# Designing a minibinder against a Hymenobacteraceae rubredoxin-like domain

The site on this rubredoxin-like domain-containing protein from Hymenobacteraceae poses a mixed chemical problem. Aromatic rings on short helices lie among flexible loops, many of them acidic. A binder has to cover greasy surface while accommodating charges, tyrosine hydroxyls and exposed backbone.

Target sequence: MGNIIQASCTCGLESEQIFQGIGFQYYETRIRLEPAYCDLCGIVSGKDMGKNFCKCPKCRKKMKFYYEGLEADDNEDSDFPSSEYLESKEHWHCPKCKDENLIFGSMGCWD

Starting design, a three-helix minibinder of 68 residues: NREERVVARLRRAEERHVRMARRLPDPARARRMVALIRRHFDEMEREYRAEVRRGGPSERFLFMVLNQ

A model of the two together, with the target as the first chain:
């Protein structure tokens, strides 16, 4: 079951809703969205992690996924991040203000 | 060893998704979804083991395998 999430920051950044992860429709479409950010444009959006490149809709430069900053040694019961890696931290990098103030809010689930 | 631990974790995720699919109200759709899930996980295990033989999976691929 996938999560519907939204990124927000006290600086005013607010993303669109992202249908993150794996619901039943993933097994038909093979599209897996994960949050990514663009430091140049100050935006966060969902991008298909199955593709080699994900580009910013404004500047067309490569976006960076939030999972790319995680280290495997942070996981006491596993060598790698869990399937719920967004719960491993409360505050994340904000591409608008450049601080660790961004949060992901859950809006519900999707199939 | 690490390879087998990763595969075991992958197969636990498979069974979790199968249990969720079996709760679908239409039995025919539930059976079809279970088949799709099992094919996906067979494919992922095969690809993961091939990546290990080639010197190790990319970080993106390893994330996909571990976060099912």
């Amino acid at each position: 079951m996938g999560n519907i999430i939204q990124a927000s920051c006290t600086c005013g950044l607010e993303s669109e809703q992202i249908f993150q992860g794996i619901g039943f429709q993933y097994y038909e479409t093979r599209i897996r969205l994960e949050p990514a950010y663009c430091d140049l444009c100050g935006i966060v959006s969902g991008k298909d992690m199955g593709k080699n490149f994900c580009k910013c809709p404004k500047c067309r430069k490569k976006m960076k996924f939030y999972y790319e900053g995680l280290e495997a040694d942070d996981n006491e019961d596993s060598d790698f991040p869990s399937s719920e890696y967004l719960e491993s931290k409360e505050h994340w990098h904000c591409p608008k203000c450049k601080d660790e103030n961004l949060i992901f809010g859950s809006m519900g689930c999707w199939d | 060893n690490r390879e087998e631990r990763v595969v075991a974790r992958l197969r636990r995720a498979e069974e979790r998704h199968v249990r969720m699919a079996r709760r679908l109200p239409d039995p025919a759709r539930a059976r079809r979804m279970v088949a799709l899930i099992r094919r996906h996980f067979d494919e992922m295990e095969r690809e993961y083991r091939a990546e290990v033989r080639r010197g190790g999976p990319s970080e993106r691929f390893l994330f996909m395998v571990l976060n099912q």

Every structure here is a prediction, and every effect is computed from the modelled interface rather than measured.

At the outset, the binder's first two helices gather around target Phe24 and Tyr27, while its third lies against target Met49, Tyr67 and Tyr85. Each round applies one or two substitutions to the parent, the best design up to that point.

## Round 1: H40F

H40F comes out behind in the prediction. In the binder's second helix, His40 rests against target Tyr26 and Tyr27. Phenylalanine keeps both and adds target Arg30, so lost packing is not the explanation. A ring able to hydrogen-bond may better suit these polar neighbors. The parent stays.

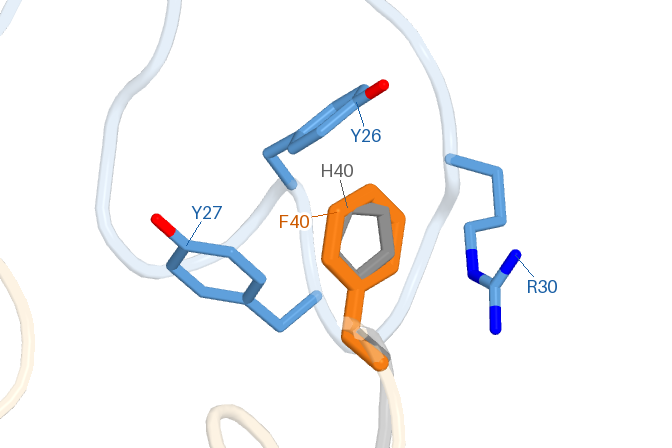
H40F beside target Tyr26, Tyr27 and Arg30, with the old side chain gray, the new one orange and target residues blue. Dashes in these pictures mark polar contacts in a single prediction; some don't hold up in repeat predictions, and the text doesn't count them.

## Round 2: R2K

R2K leaves predicted affinity essentially unchanged and is not kept. Arg2, at the start of the binder's first helix, has no persistent target contact in this parent, and lysine only grazes target Asp74. The positive charge is preserved, so little changes chemically.

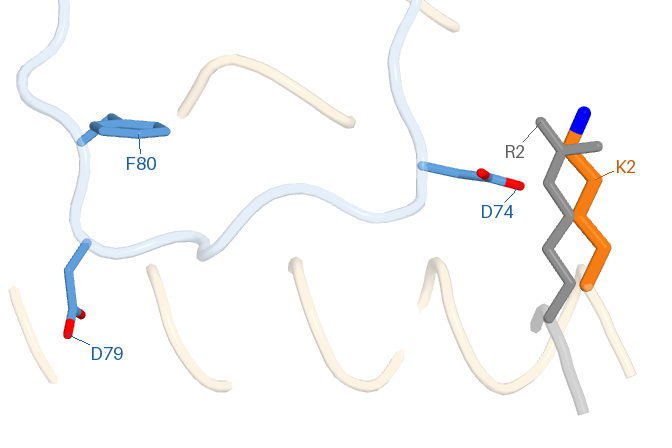
R2K with target Asp74, Asp79 and Phe80.

## Round 3: F63E

F63E produces a large predicted loss and is dropped. Phe63, in the binder's third helix, packs against target Met49, Tyr67 and Tyr85. With glutamate, the binder can no longer be placed with confidence. A carboxylate is probably costly to bury among these largely nonpolar side chains.

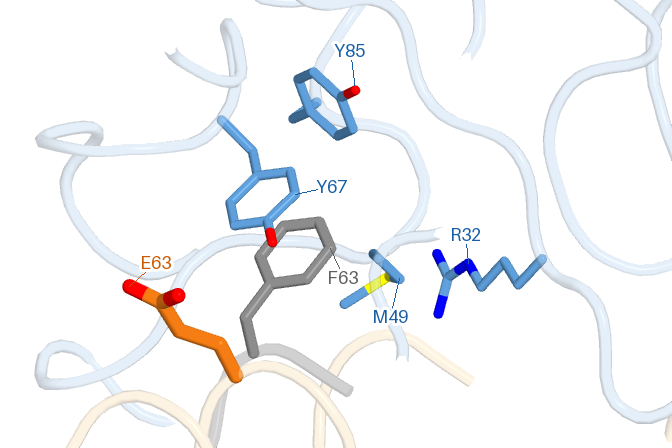
F63E with target Met49, Tyr67 and Tyr85.

## Round 4: M20F and M64Y

Together, M20F and M64Y score below the parent, which stands. Binder position 20, in the first helix, keeps target Phe24 and adds Met1. Position 64, in the third, keeps target Met49 and gains a hydrogen bond to Tyr26. These added contacts do not account for the loss, and neither substitution can be singled out.

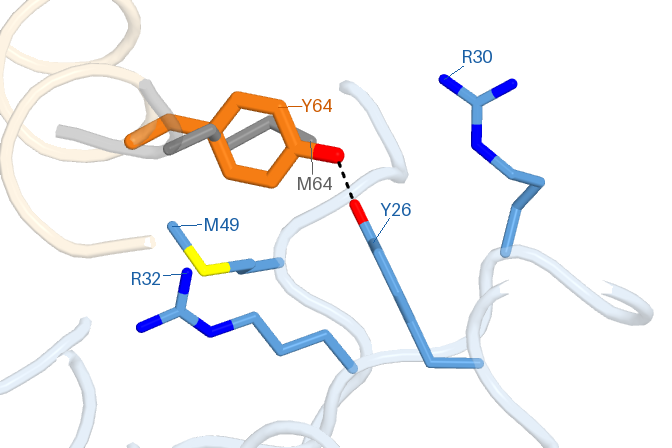
M64Y with target Tyr26, Arg32 and Met49.

## Round 5: E59K

Predicted affinity increases with E59K. Glu59, in the binder's third helix, has no stable partner on the target. Lysine packs against target Glu68 and hydrogen-bonds to the backbone of Glu68 and Leu70. The charge reversal likely helps because an ammonium group can donate to backbone carbonyls and complements this acidic stretch. E59K joins the parent.

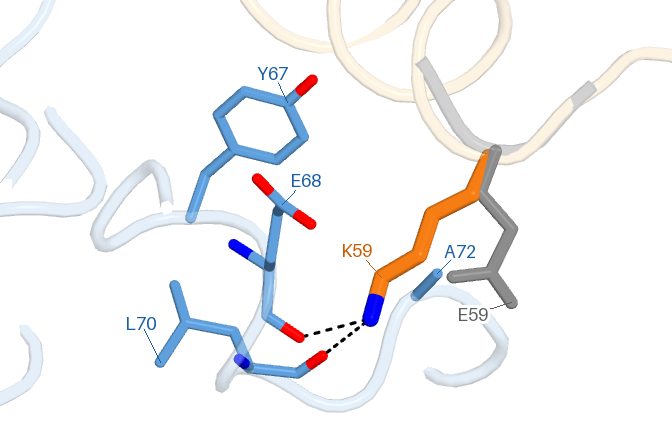
E59K with target Tyr67, Glu68 and Leu70.

## Round 6: R9T and F63M

The pairing of R9T with F63M is computed to be unfavorable and is discarded. Binder position 9, in the first helix, has no lasting target contact before or after. Met63 retains target Tyr67 and Tyr85 but trades Met49 for Phe80. Losing the flat ring is a plausible cause, although the removed positive charge could also matter.

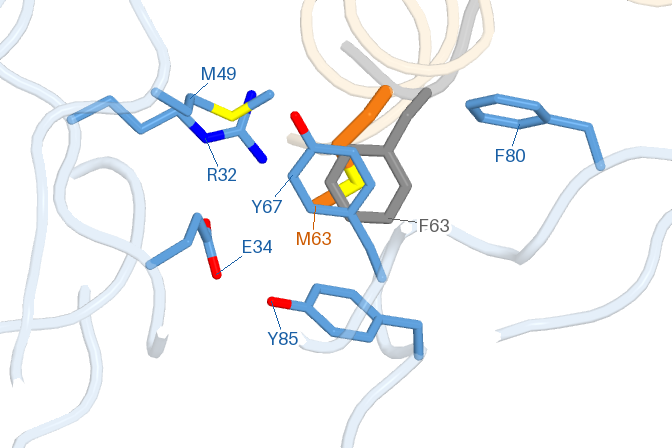
F63M with target Met49, Tyr67, Phe80 and Tyr85.

## Round 7: I37T

I37T falls far behind in the prediction and is rejected. Ile37, in the binder's second helix, packs against target Tyr27, which the smaller, more polar threonine scarcely reaches. Binder His17 and Phe41 also lose their packing on that ring, and the salt bridge from binder Glu43 to target Arg30 breaks. Isoleucine appears to hold this whole patch together.

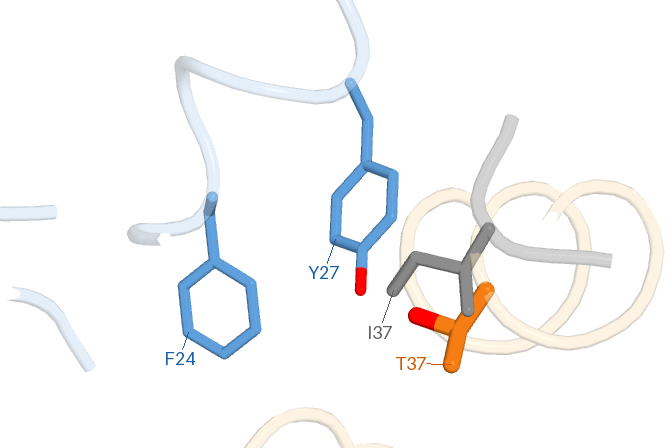
I37T with target Phe24 and Tyr27.

## Round 8: M20F and I37T

Predicted affinity decreases sharply with M20F plus I37T, so neither is retained. Binder Met20 touches target Met1 and Phe24 in this parent, whereas phenylalanine touches only Phe24. Thr37 again makes little contact with target Tyr27. I37T alone already gives a large loss, and the extra ring does not rescue it.

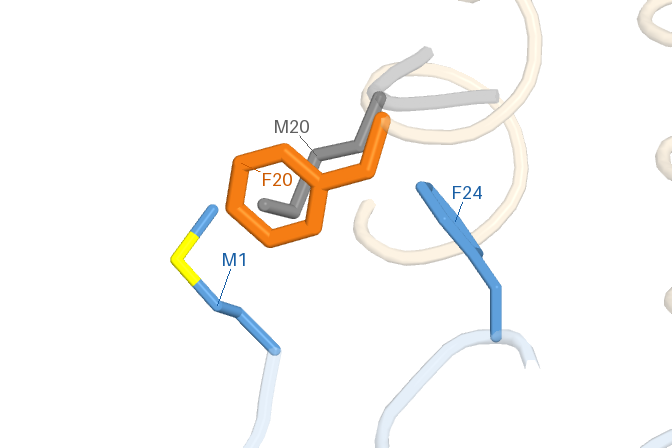
M20F with target Met1 and Phe24.

## Round 9: F63L

F63L scores below the parent and is set aside. Binder Leu63 still meets target Met49 and Tyr67 but loses Tyr85, which binder Asn67 picks up. Hydrophobicity alone seems insufficient at position 63, where a broad aromatic ring can span both tyrosines.

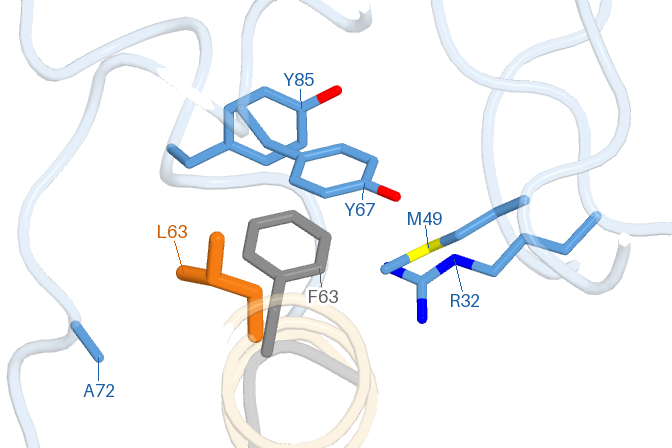
F63L with target Met49, Tyr67 and Tyr85.

## Round 10: Q68M

Q68M brings a predicted gain and is carried forward. At the binder's C-terminus, Gln68 only brushes target Ile22 and Arg32. Methionine settles against Ile22, presumably a better match for that hydrocarbon side chain than an amide is. Binder His40 also gains hydrogen bonds to target Tyr26 and Arg30.

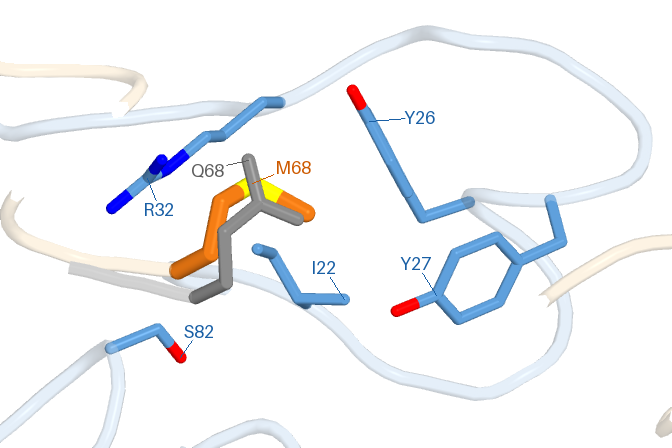
Q68M with target Ile22, Tyr27 and Arg32.

## Round 11: L24V

With L24V, predicted affinity decreases, and leucine stays. This residue, in the loop after the binder's first helix, contacts target Phe24 in both versions. The shorter valine may cover the ring less fully. Farther away, binder Arg2 loses its packing on target Asp74, and binder Arg60 its hydrogen bond to the target's Met49 backbone.

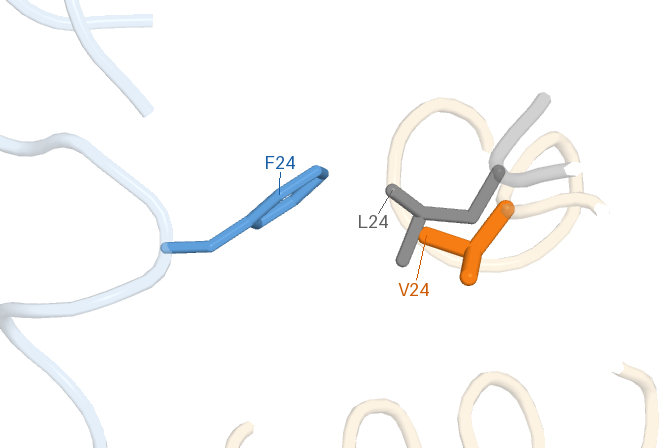
L24V with target Phe24.

## Round 12: M64I

M64I scores about level with the parent and is not adopted. Binder Ile64 keeps methionine's packing on target Met49 but lacks its backbone hydrogen bond to target Arg32. That bond seems dispensable here, with either hydrophobic side chain serving.

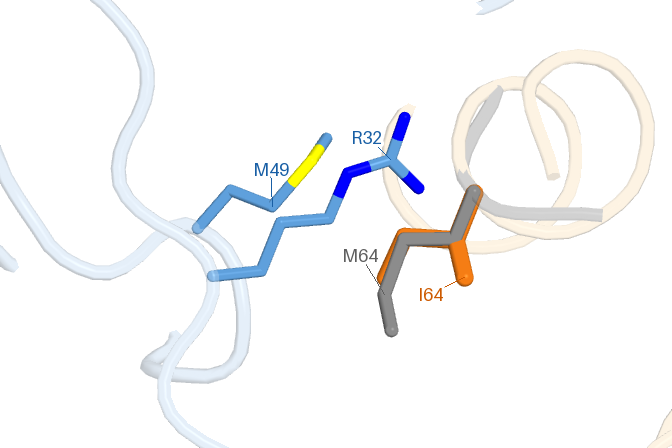
M64I with target Arg32 and Met49.

## Round 13: F41H and N67H

F41H and N67H together come out ahead in the prediction, and both enter the parent. In the binder's second helix, His41 preserves phenylalanine's packing on target Tyr27 and adds a hydrogen bond to it. In the third, His67 keeps asparagine's backbone hydrogen bond to target Arg32 while packing against Glu84 and Tyr85. Imidazole offers both a flat face and polar nitrogens, which could help at either position, but the two contributions cannot be separated.

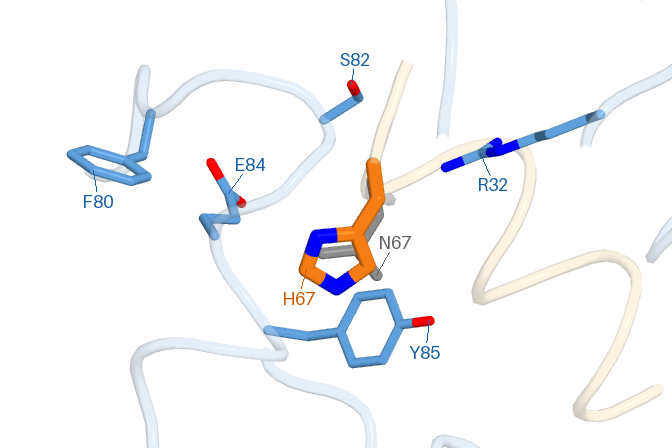
N67H with target Arg32, Glu84 and Tyr85.

## Round 14: M68V

M68V gives a predicted loss, so methionine remains. Binder Met68 now reaches target Ile22 and Tyr27, while valine reaches only Ile22. Binder Phe63 also loses target Leu70 and Ala72, and binder His67 loses target Tyr85. The terminal position seems to need length as well as nonpolar character.

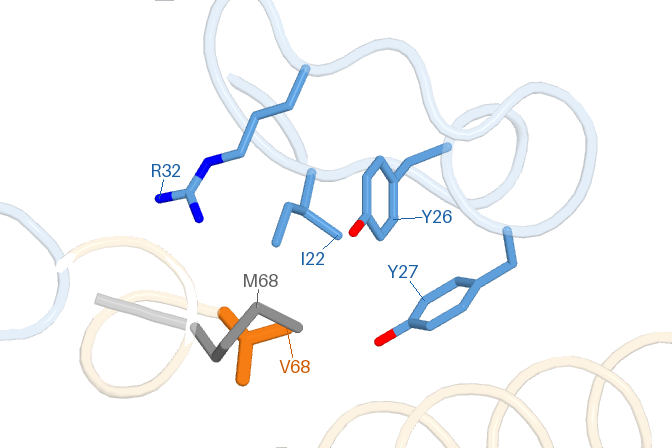
M68V with target Ile22 and Tyr27.

## Round 15: L36A

L36A makes no appreciable difference in the prediction, and the parent is unchanged. Leu36, in the binder's second helix, lies against target Tyr27, and alanine nearly gives up that contact. Compared with neighboring Ile37, this side chain appears peripheral.

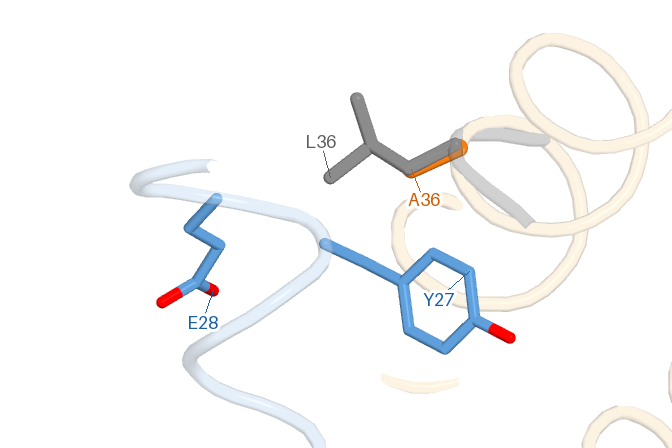
L36A with target Tyr27 and Glu28.

## Round 16: M64W

M64W is computed to be roughly neutral and is not kept. Binder Trp64 retains methionine's contacts with target Arg32, Met49 and Gly50, adds packing on Tyr26 and Arg32, and hydrogen-bonds to Tyr26. Elsewhere, some contacts form and others disappear. There seems to be room for a large ring, but no net benefit.

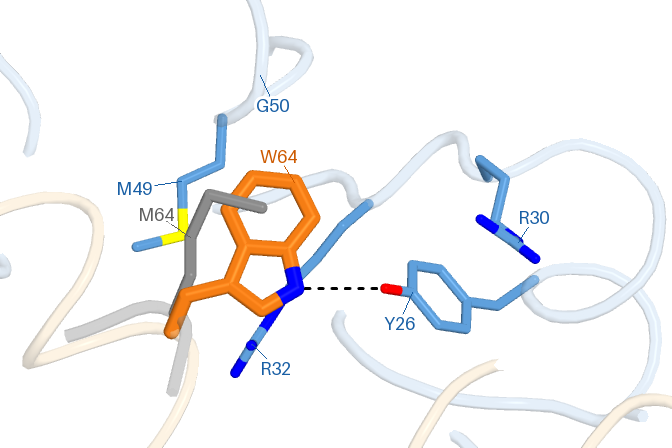
M64W with target Tyr26, Arg32, Met49 and Gly50.

## Round 17: L24F and F63Q

Combining L24F with F63Q scores far below the parent, and both are dropped. The binder's new Phe24 contacts the target's Phe24, as leucine does. Binder Phe63 spans target Tyr67, Leu70, Glu71, Ala72 and Tyr85, of which glutamine keeps only Tyr67. Earlier rounds make position 63 the likelier cause, though L24F is never tested alone.

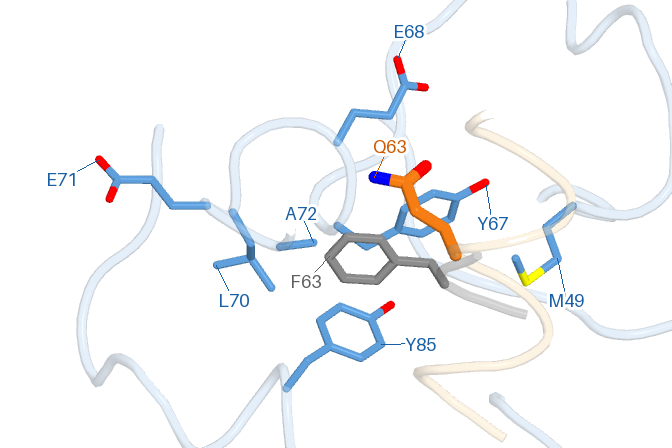
F63Q with target Tyr67, Leu70, Glu71, Ala72 and Tyr85.

## Round 18: R12K

Predicted affinity holds steady with R12K, and arginine is retained. In the binder's first helix, Arg12 forms a salt bridge with target Asp79, while lysine pairs with Asp77. The acidic loop apparently offers a partner to either cation.

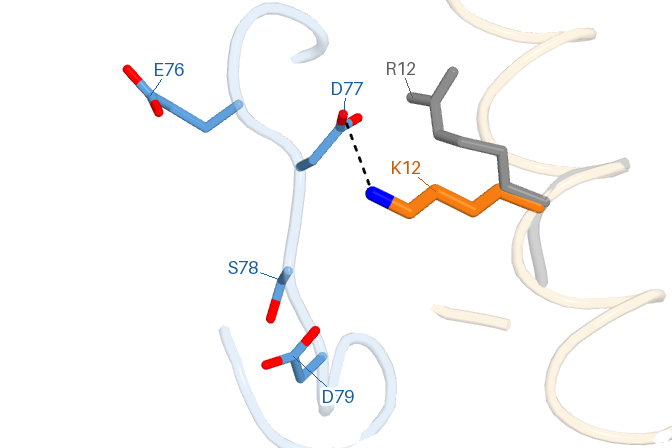
R12K with target Asp77 and Asp79.

## What this target wants from a binder

The best design carries E59K, Q68M, F41H and N67H. It comes out far ahead of the starting design in the prediction, with a confidently modelled interface.

Final sequence: NREERVVARLRRAEERHVRMARRLPDPARARRMVALIRRHHDEMEREYRAEVRRGGPSKRFLFMVLHM

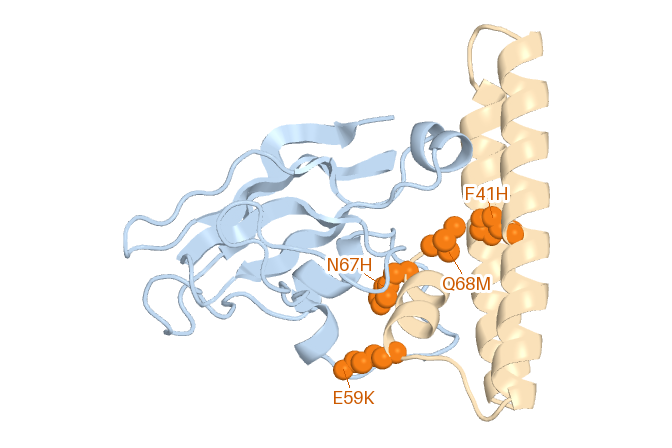
The final complex, with the target pale blue, the binder pale orange and side chains that differ from the start as orange spheres.

The predictions favor two hydrophobic anchors on the binder: isoleucine at 37 against target Tyr27, and phenylalanine at 63 between target Tyr67 and Tyr85. Around them, they prefer leucine to valine at 24, over the target's Phe24, and a long nonpolar side chain at 68, reaching target Ile22 and Tyr27.

Polar groups are favored where they find partners: lysine at binder position 59 for the target's Glu68 and Leu70 backbone, histidine at 40 beside target Tyr26 and Arg30, and histidines at 41 and 67, supported only as a pair. Binder positions 2 and 12 accept either arginine or lysine, 36 tolerates alanine, and 64 accommodates methionine, isoleucine or tryptophan.

Above all, the predictions argue against making either anchor polar or smaller, and against assuming that a bigger ring with more contacts is an improvement.